# Fitting a nanobody to ferrous iron transport protein A

A surface built from small aliphatic side chains and glycines offers a binder little to grip. This site on ferrous iron transport protein A from Rhodococcus sp. D2-41 posed that problem, combining such residues with strand backbone and several arginines. All structures and outcomes below were computed, and none rests on a binding measurement.

Target: MNLPRRRGGTGLAAAQVGVLVRLGAVEVDGTERLRLAEFGLRPGAVVTVLSHTAGGGRLVGFGANRIVLDRRTAGRLTVEGVA

Starting nanobody: EVQLVESGGGLVQPGGSLRLSCAASDYLSRFITIGWYRQAPGKGREFVAAIFFGGSTAYADSVKGRFTISRDNSKNTVYLQMNSLRAEDTAVYYCAALDRYDPNALYWGQGTQVTVSS

Predicted starting complex, target first:
């Protein structure tokens, strides 16, 4: 894992705003995993956190899409560095 | 394929300044984000700065207040103004961009060397 790690979080929830990361395992239940996959949030996707939202969520950018994930969900999307 | 070409690296004394350029072979509006990473000898690549499609910016804590990312859309070029340079800023600096239209397309430049030495 080559990604700089933020204190106090895991997965995409710990990613610094602006840092490019590649999704690994999406560790949510099957229904939510299918929903995320329909948006394109599946293993192999390159994404970035665009901002933190109120309540601790993350605005996530990938392709032409911007999706808000709550902190718990973002924390269950495993990530690795793109370098 | 999209190409990113960095320039502006060089040798500079501590406290000095350099401006890096990243020229893209396509419009900057193609990218959801474009920015800079750096790799010091013996270390992994680390994030430096990014500018998003909408114009907002993000910086690594180690460079905030010293580095400024900007862009010129008419020249398809992103800049990194580096001031108050320190020995620990010595690294190869890479431009990286994430395609807005192809979610798996990540582009890298070849890198430009910045050396800060007293």
């Amino acid at each position: 894992m080559n990604l700089p790690r933020r204190r106090g979080g895991t997965g995409l929830a710990a990613a610094q705003v602006g840092v490019l990361v590649r999704l690994g395992a999406v560790e949510v239940d099957g229904t939510e995993r299918l929903r995320l996959a329909e948006f394109g949030l599946r293993p192999g996707a390159v994404v970035t956190v665009l901002s933190h939202t109120a309540g601790g969520g993350r605005l996530v950018g990938f392709g032409a899409n911007r999706i808000v994930l709550d902190r718990r969900t973002a924390g269950r999307l495993t990530v690795e560095g793109v370098a | 394929e999209v190409q990113l070409v960095e320039s502006g690296g060089g040798l500079v004394q501590p406290g000095g300044s350099l401006r890096l350029s990243c020229a893209a072979s396509d419009y900057l509006s193609r990218f959801i984000t474009i920015g800079w990473y750096r790799q010091a000898p013996g270390k992994g690549r680390e994030f430096v700065a990014a500018i998003f499609f909408g114009g907002s910016t993000a910086y690594a804590d180690s460079v905030k207040g010293r580095f400024t990312i900007s862009r010129d859309n008419s020249k398809n070029t992103v800049y990194l103004q580096m001031n108050s340079l320190r020995a620990e800023d010595t690294a190869v600096y890479y431009c990286a961009a994430l395609d807005r239209y192809d979610p798996n397309a990540l582009y890298w430049g070849q890198g430009t060397q910045v050396t800060v030495s007293s």

Numbering runs sequentially along each chain rather than following an antibody scheme. Every variant was made from, and compared with, the current lead, initially the starting nanobody.

## F52Y

In the binder's CDR2, F52 lay against target V17, G18 and L50. Mutation to tyrosine was predicted to be severely damaging. No reliable binding pose emerged, perhaps because the added hydroxyl suited this nonpolar patch poorly.

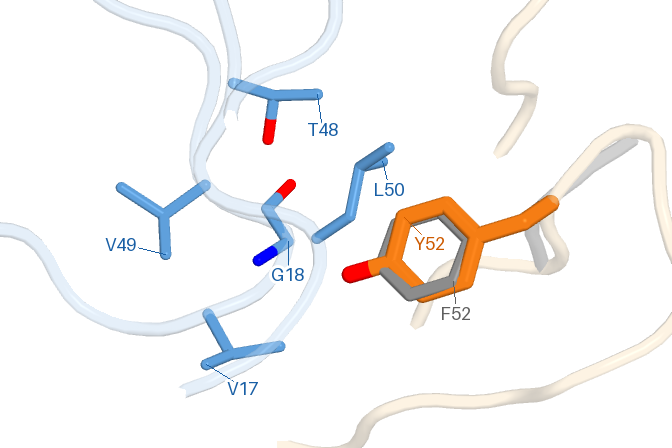
F52Y beside target V17, G18 and L50, with the old side chain gray, the new one orange and target residues blue. Only one of the repeated predictions is pictured each time, with dashes for its possible hydrogen bonds; some don't hold up in repeat predictions, and the text doesn't count them.

## F52Y and D99E

The same mutation was paired with a longer acid at CDR3 residue D99, which grazed target G63. The pair came out far behind in the prediction, again without a dependable pose. Tyrosine alone had done as much, so glutamate's effect remained unknown.

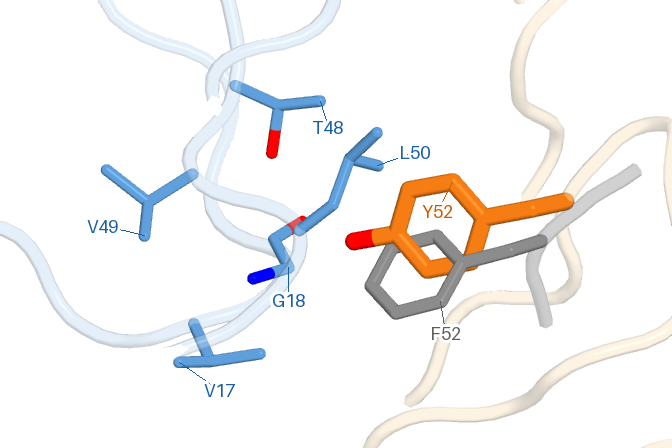
F52Y in the double variant, with target V17, G18 and L50.

## L98S

L98 in CDR3 rested on target L20, V46 and V47. Replacing it with serine was predicted to be highly advantageous, and this variant became the current lead.

Serine only brushed L20 and V46, but contacts appeared elsewhere. Binder T33 hydrogen-bonded to target T48, binder A50 met target G18, and binder P103 formed a backbone-to-backbone hydrogen bond with target V46. Binder Y59 lost its backbone bond to target Q16. Leucine's bulk had probably kept neighboring residues from settling against the target strand.

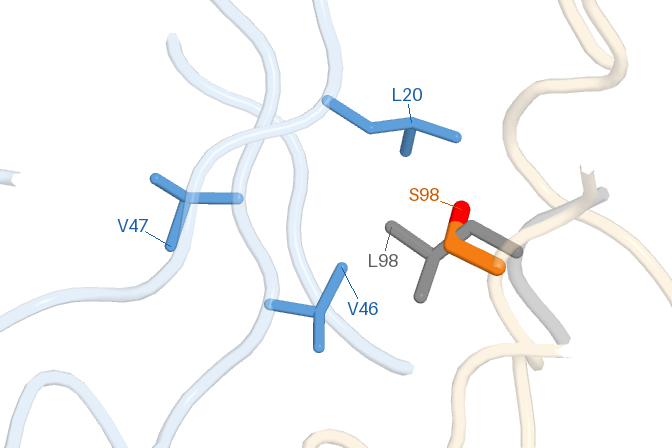
L98S with target L20, V46 and V47.

## T33M

T33 in CDR1 touched target L20 and T48, hydrogen-bonding to the latter. Methionine fell far behind in the prediction. It retained L20 but lost T48, and binder A50 left target G18, suggesting that the longer chain fitted this space badly.

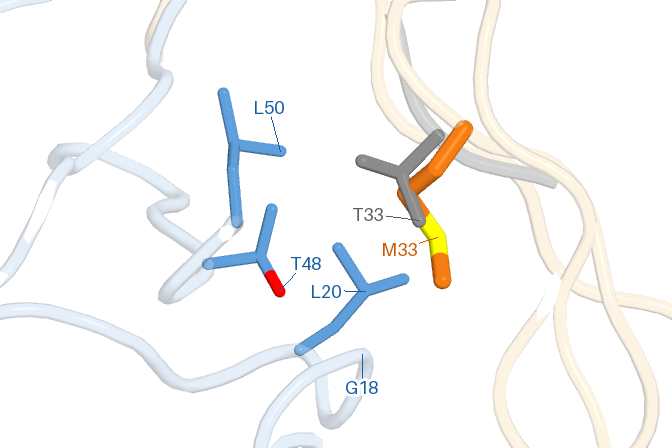
T33M with target G18, L20, T48 and L50.

## L106F

The CDR3 residue L106 sat against target V46 and V82. Phenylalanine was predicted to be very damaging. It reached the same valines, so the contacts did not explain the loss.

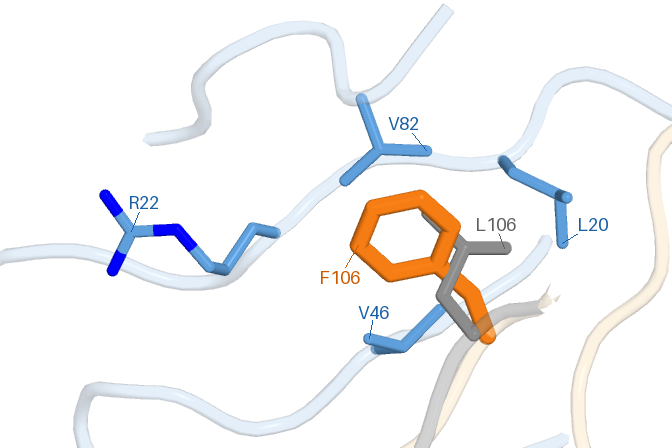
L106F with target L20, R22, V46 and V82.

## D99W

Binder D99, in marginal contact with target G63, was changed to tryptophan. The variant came out behind in the prediction. The large ring made equally little contact, leaving the cause unclear.

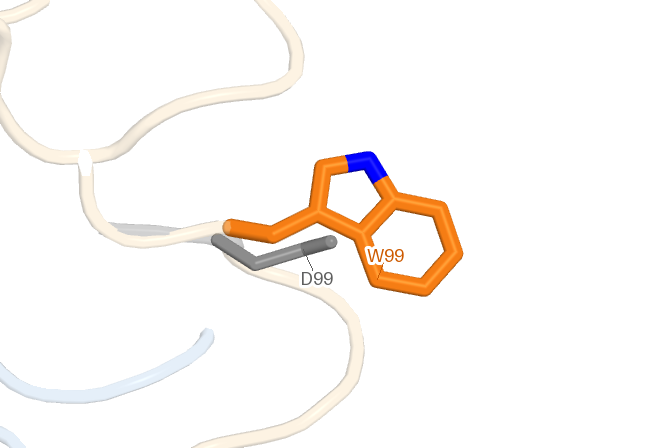
D99W, with no target residue near enough to draw.

## G54M and A58I

In CDR2, G54 skimmed target R66 and A58 touched target V17. Enlarging both was predicted to be severely damaging. The complex could not be modelled with confidence, and neither mutation could be blamed individually.

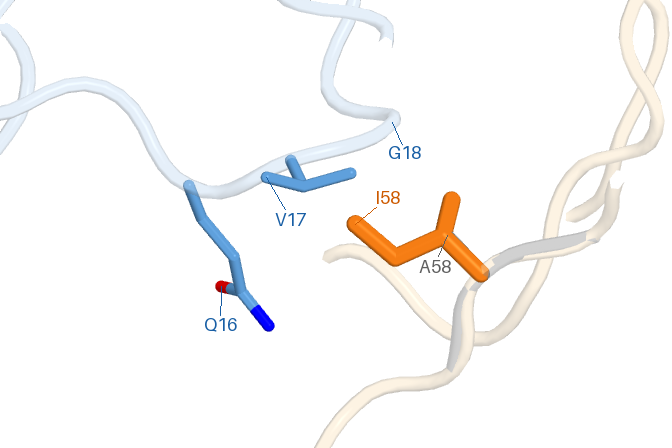
A58I laid onto the earlier design's pose, with target Q16, V17 and G18.

## N104M

N104 in CDR3 hydrogen-bonded through its backbone to target R22 and through its side chain to the backbone of target A45. Methionine was predicted to be tolerated, leaving the lead unchanged. The R22 bond survived, and new packing against target R42, G44 and A45 may have offset the lost side-chain bond.

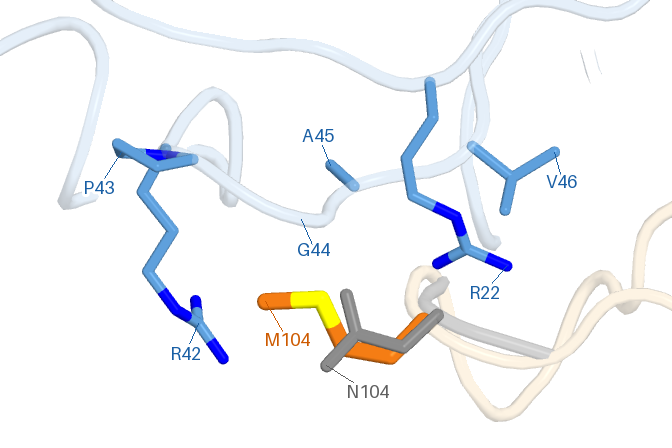
N104M with target R22, R42, G44 and A45.

## A105P

Binder A105 made only glancing contact with target V46. With proline there, the design came out far behind in the prediction and had no trustworthy pose. Proline lacks an amide hydrogen and restricts the backbone, which may have distorted CDR3.

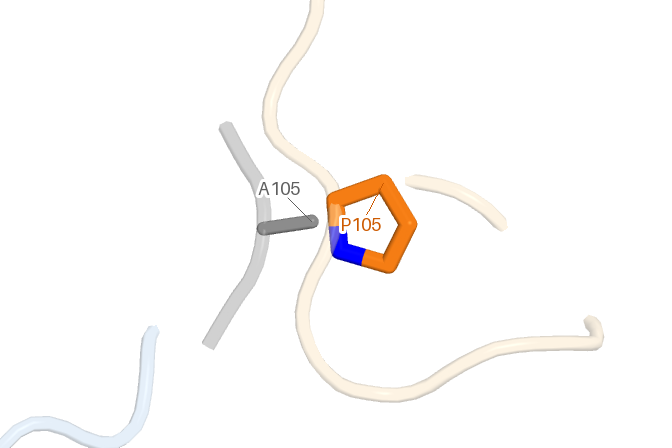
A105P, with no target residue within drawing range.

## T33E

Binder T33, touching target L20 and hydrogen-bonded to target T48, was next exchanged for glutamate. The predicted damage was large, and no convincing pose remained. Like methionine, glutamate was probably too long, and it also brought a charge next to leucine.

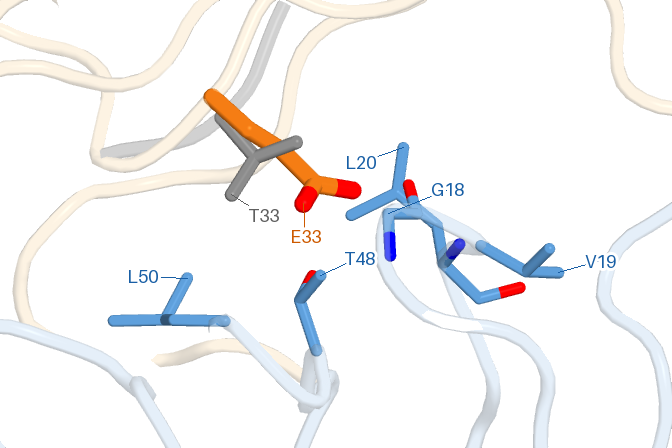
T33E laid onto the earlier design's pose, with target L20, T48 and L50.

## F53W and A97L

F53 in CDR2 lightly touched target R66, as A97 in CDR3 did target L20. The double mutation finished far behind in the prediction, with its placement uncertain. Added bulk at either position could have been responsible.

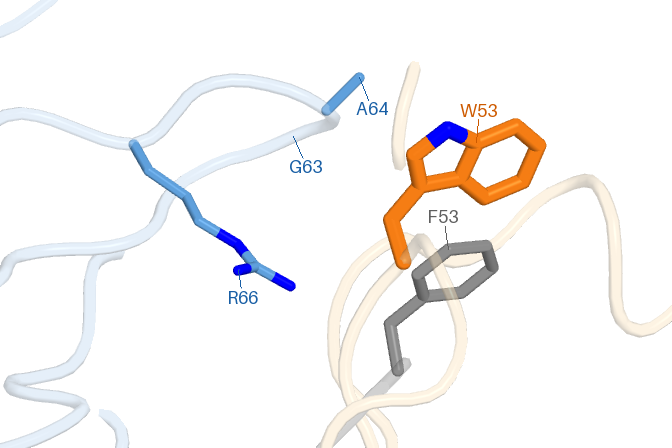
F53W with target G63, A64 and R66.

## N104Q

Glutamine lengthened binder N104, whose hydrogen bonds went to target R22 and A45. The prediction was essentially unchanged, and the lead stayed. Q104 kept the R22 bond, reached the backbone of target P43 instead of A45, and met target G44, while binder S98 drew closer to target V46. One polar contact had apparently substituted for another.

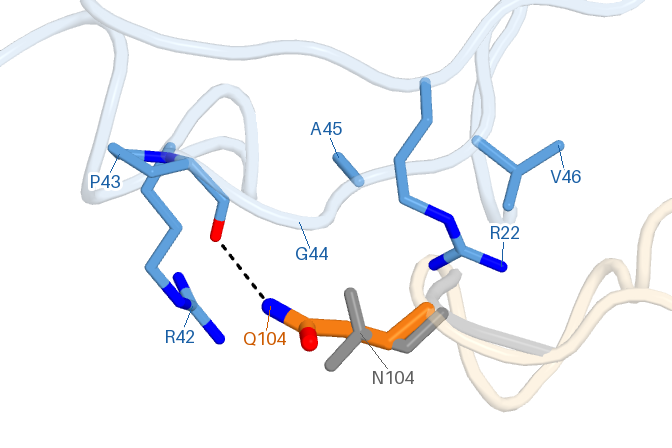
N104Q with target R22, P43, G44 and A45.

## F52M and N104Y

In the current lead, F52 lay on target G18 and L50, and N104 bonded to target R22 and A45. Together, the mutations came out ahead in the prediction, and both were carried forward.

M52 added contact with target V17, while Y104 kept the R22 bond and lay across target G44 and A45. Binder I32 and F53 settled against target G63 and R66 respectively, and binder Y59 regained its bond to target Q16. A flexible nonpolar chain and a flat ring plausibly suited these glycine-containing patches, but their contributions could not be separated.

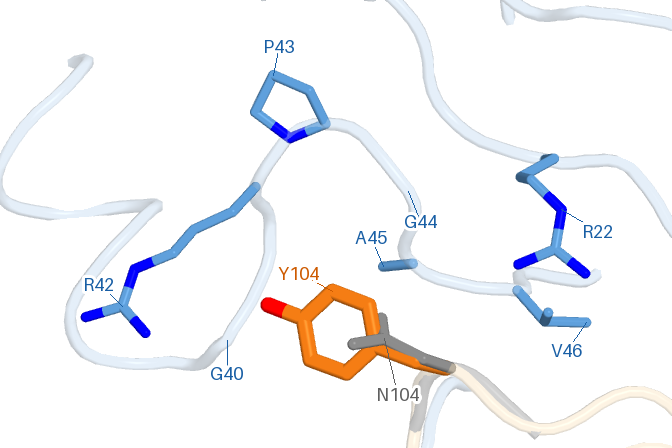
N104Y with target R22, G44 and A45.

## F53Q

Binder F53 now leaned on target R66. Glutamine was predicted to be tolerated but was not adopted. It hydrogen-bonded to the arginine, seemingly an even trade for the ring's packing.

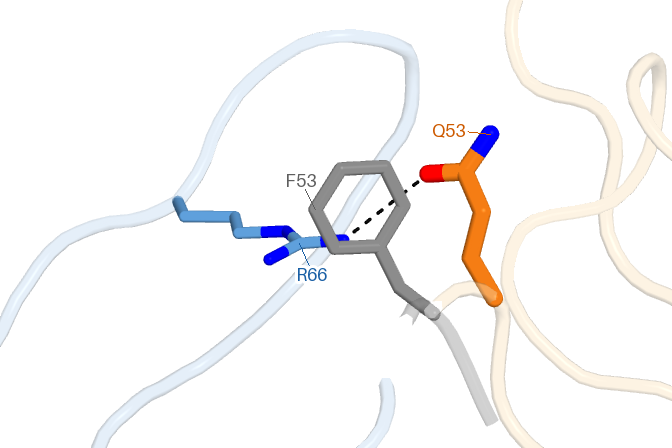
F53Q with target R66.

## I32D

I32 in CDR1 covered target G61 and G63. Aspartate was predicted to be advantageous and joined the current lead.

D32 formed a salt bridge with target R66. Binder R100 now met target G63, and binder P103 met target F62. The costs included binder T33's hydrogen bond to target T48, binder F53's packing against R66, and a close approach between the positive charges of R100 and R66. The salt bridge presumably outweighed these, and the acid may also have softened the repulsion.

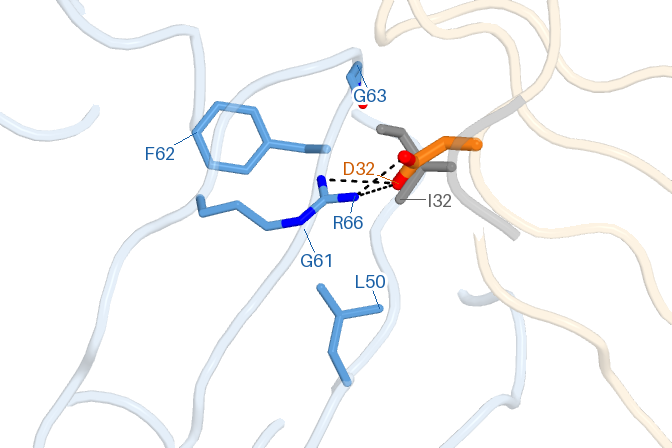
I32D with target G61, G63 and R66.

## P103S

Binder P103 touched target F62 and shared a backbone hydrogen bond with target V46. Serine was tolerated in the prediction, without displacing the lead. Both contacts persisted, suggesting that the proline ring was dispensable, although binder T33 left target T48 and binder Y104 lost a hydrogen bond to the backbone of target G40.

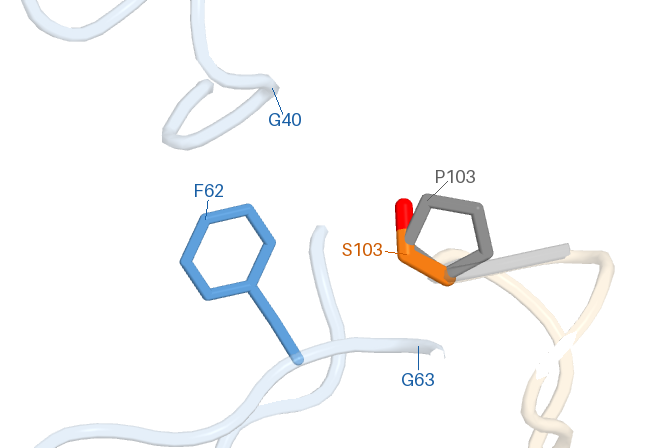
P103S with target G40, F62 and G63.

## A58P

Binder A58, against target V17, was replaced by proline. The variant came out level in the prediction and was not kept. The compact ring maintained the V17 contact, while binder T33, M52 and L106 lost touch with target T48, G18 and V82 respectively, apparently at little net cost.

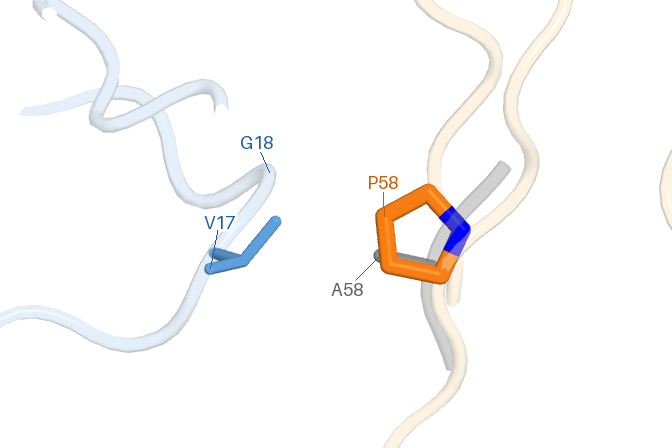
A58P with target V17 and G18.

## The design with I32D, F52M, L98S and N104Y

The best design carried these four mutations. It came out far ahead of the start in the prediction, with a confidently modelled interface.

Final nanobody: EVQLVESGGGLVQPGGSLRLSCAASDYLSRFDTIGWYRQAPGKGREFVAAIMFGGSTAYADSVKGRFTISRDNSKNTVYLQMNSLRAEDTAVYYCAASDRYDPYALYWGQGTQVTVSS

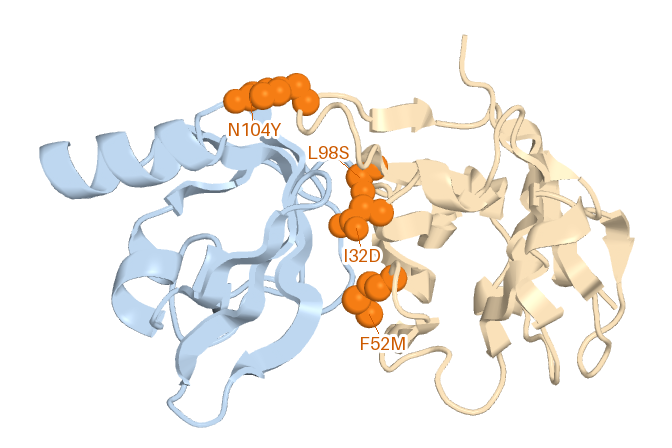
The final complex, with the target pale blue, the binder pale orange and side chains that differ from the start as orange spheres.

## What this target wants from a binder

The predictions favored closely fitted nonpolar contacts. Binder F47, A50, M52 and A58 covered the target's Q16 to V19 loop, T33 and Y37 met target L20, and L106 and W108 met target V82. Backbone hydrogen bonds tied binder R100, P103 and Y104 to target A64, V46 and R22, and binder Y37 bonded to the backbone of L20.

Among binder side chains, the models preferred small serine at 98, the largest gain, and an acid at 32 facing target R66. Threonine suited 33 and leucine suited 106. Position 104 accepted varied chemistry while its backbone bond persisted, and tyrosine there was favored in combination with methionine at 52. Positions 53, 58 and 103 each tolerated an alternative.

The predictions argued against tyrosine at 52, long side chains at 33, tryptophan at 99, proline at 105 and phenylalanine at 106, as well as the paired enlargements at 54 and 58 or at 53 and 97.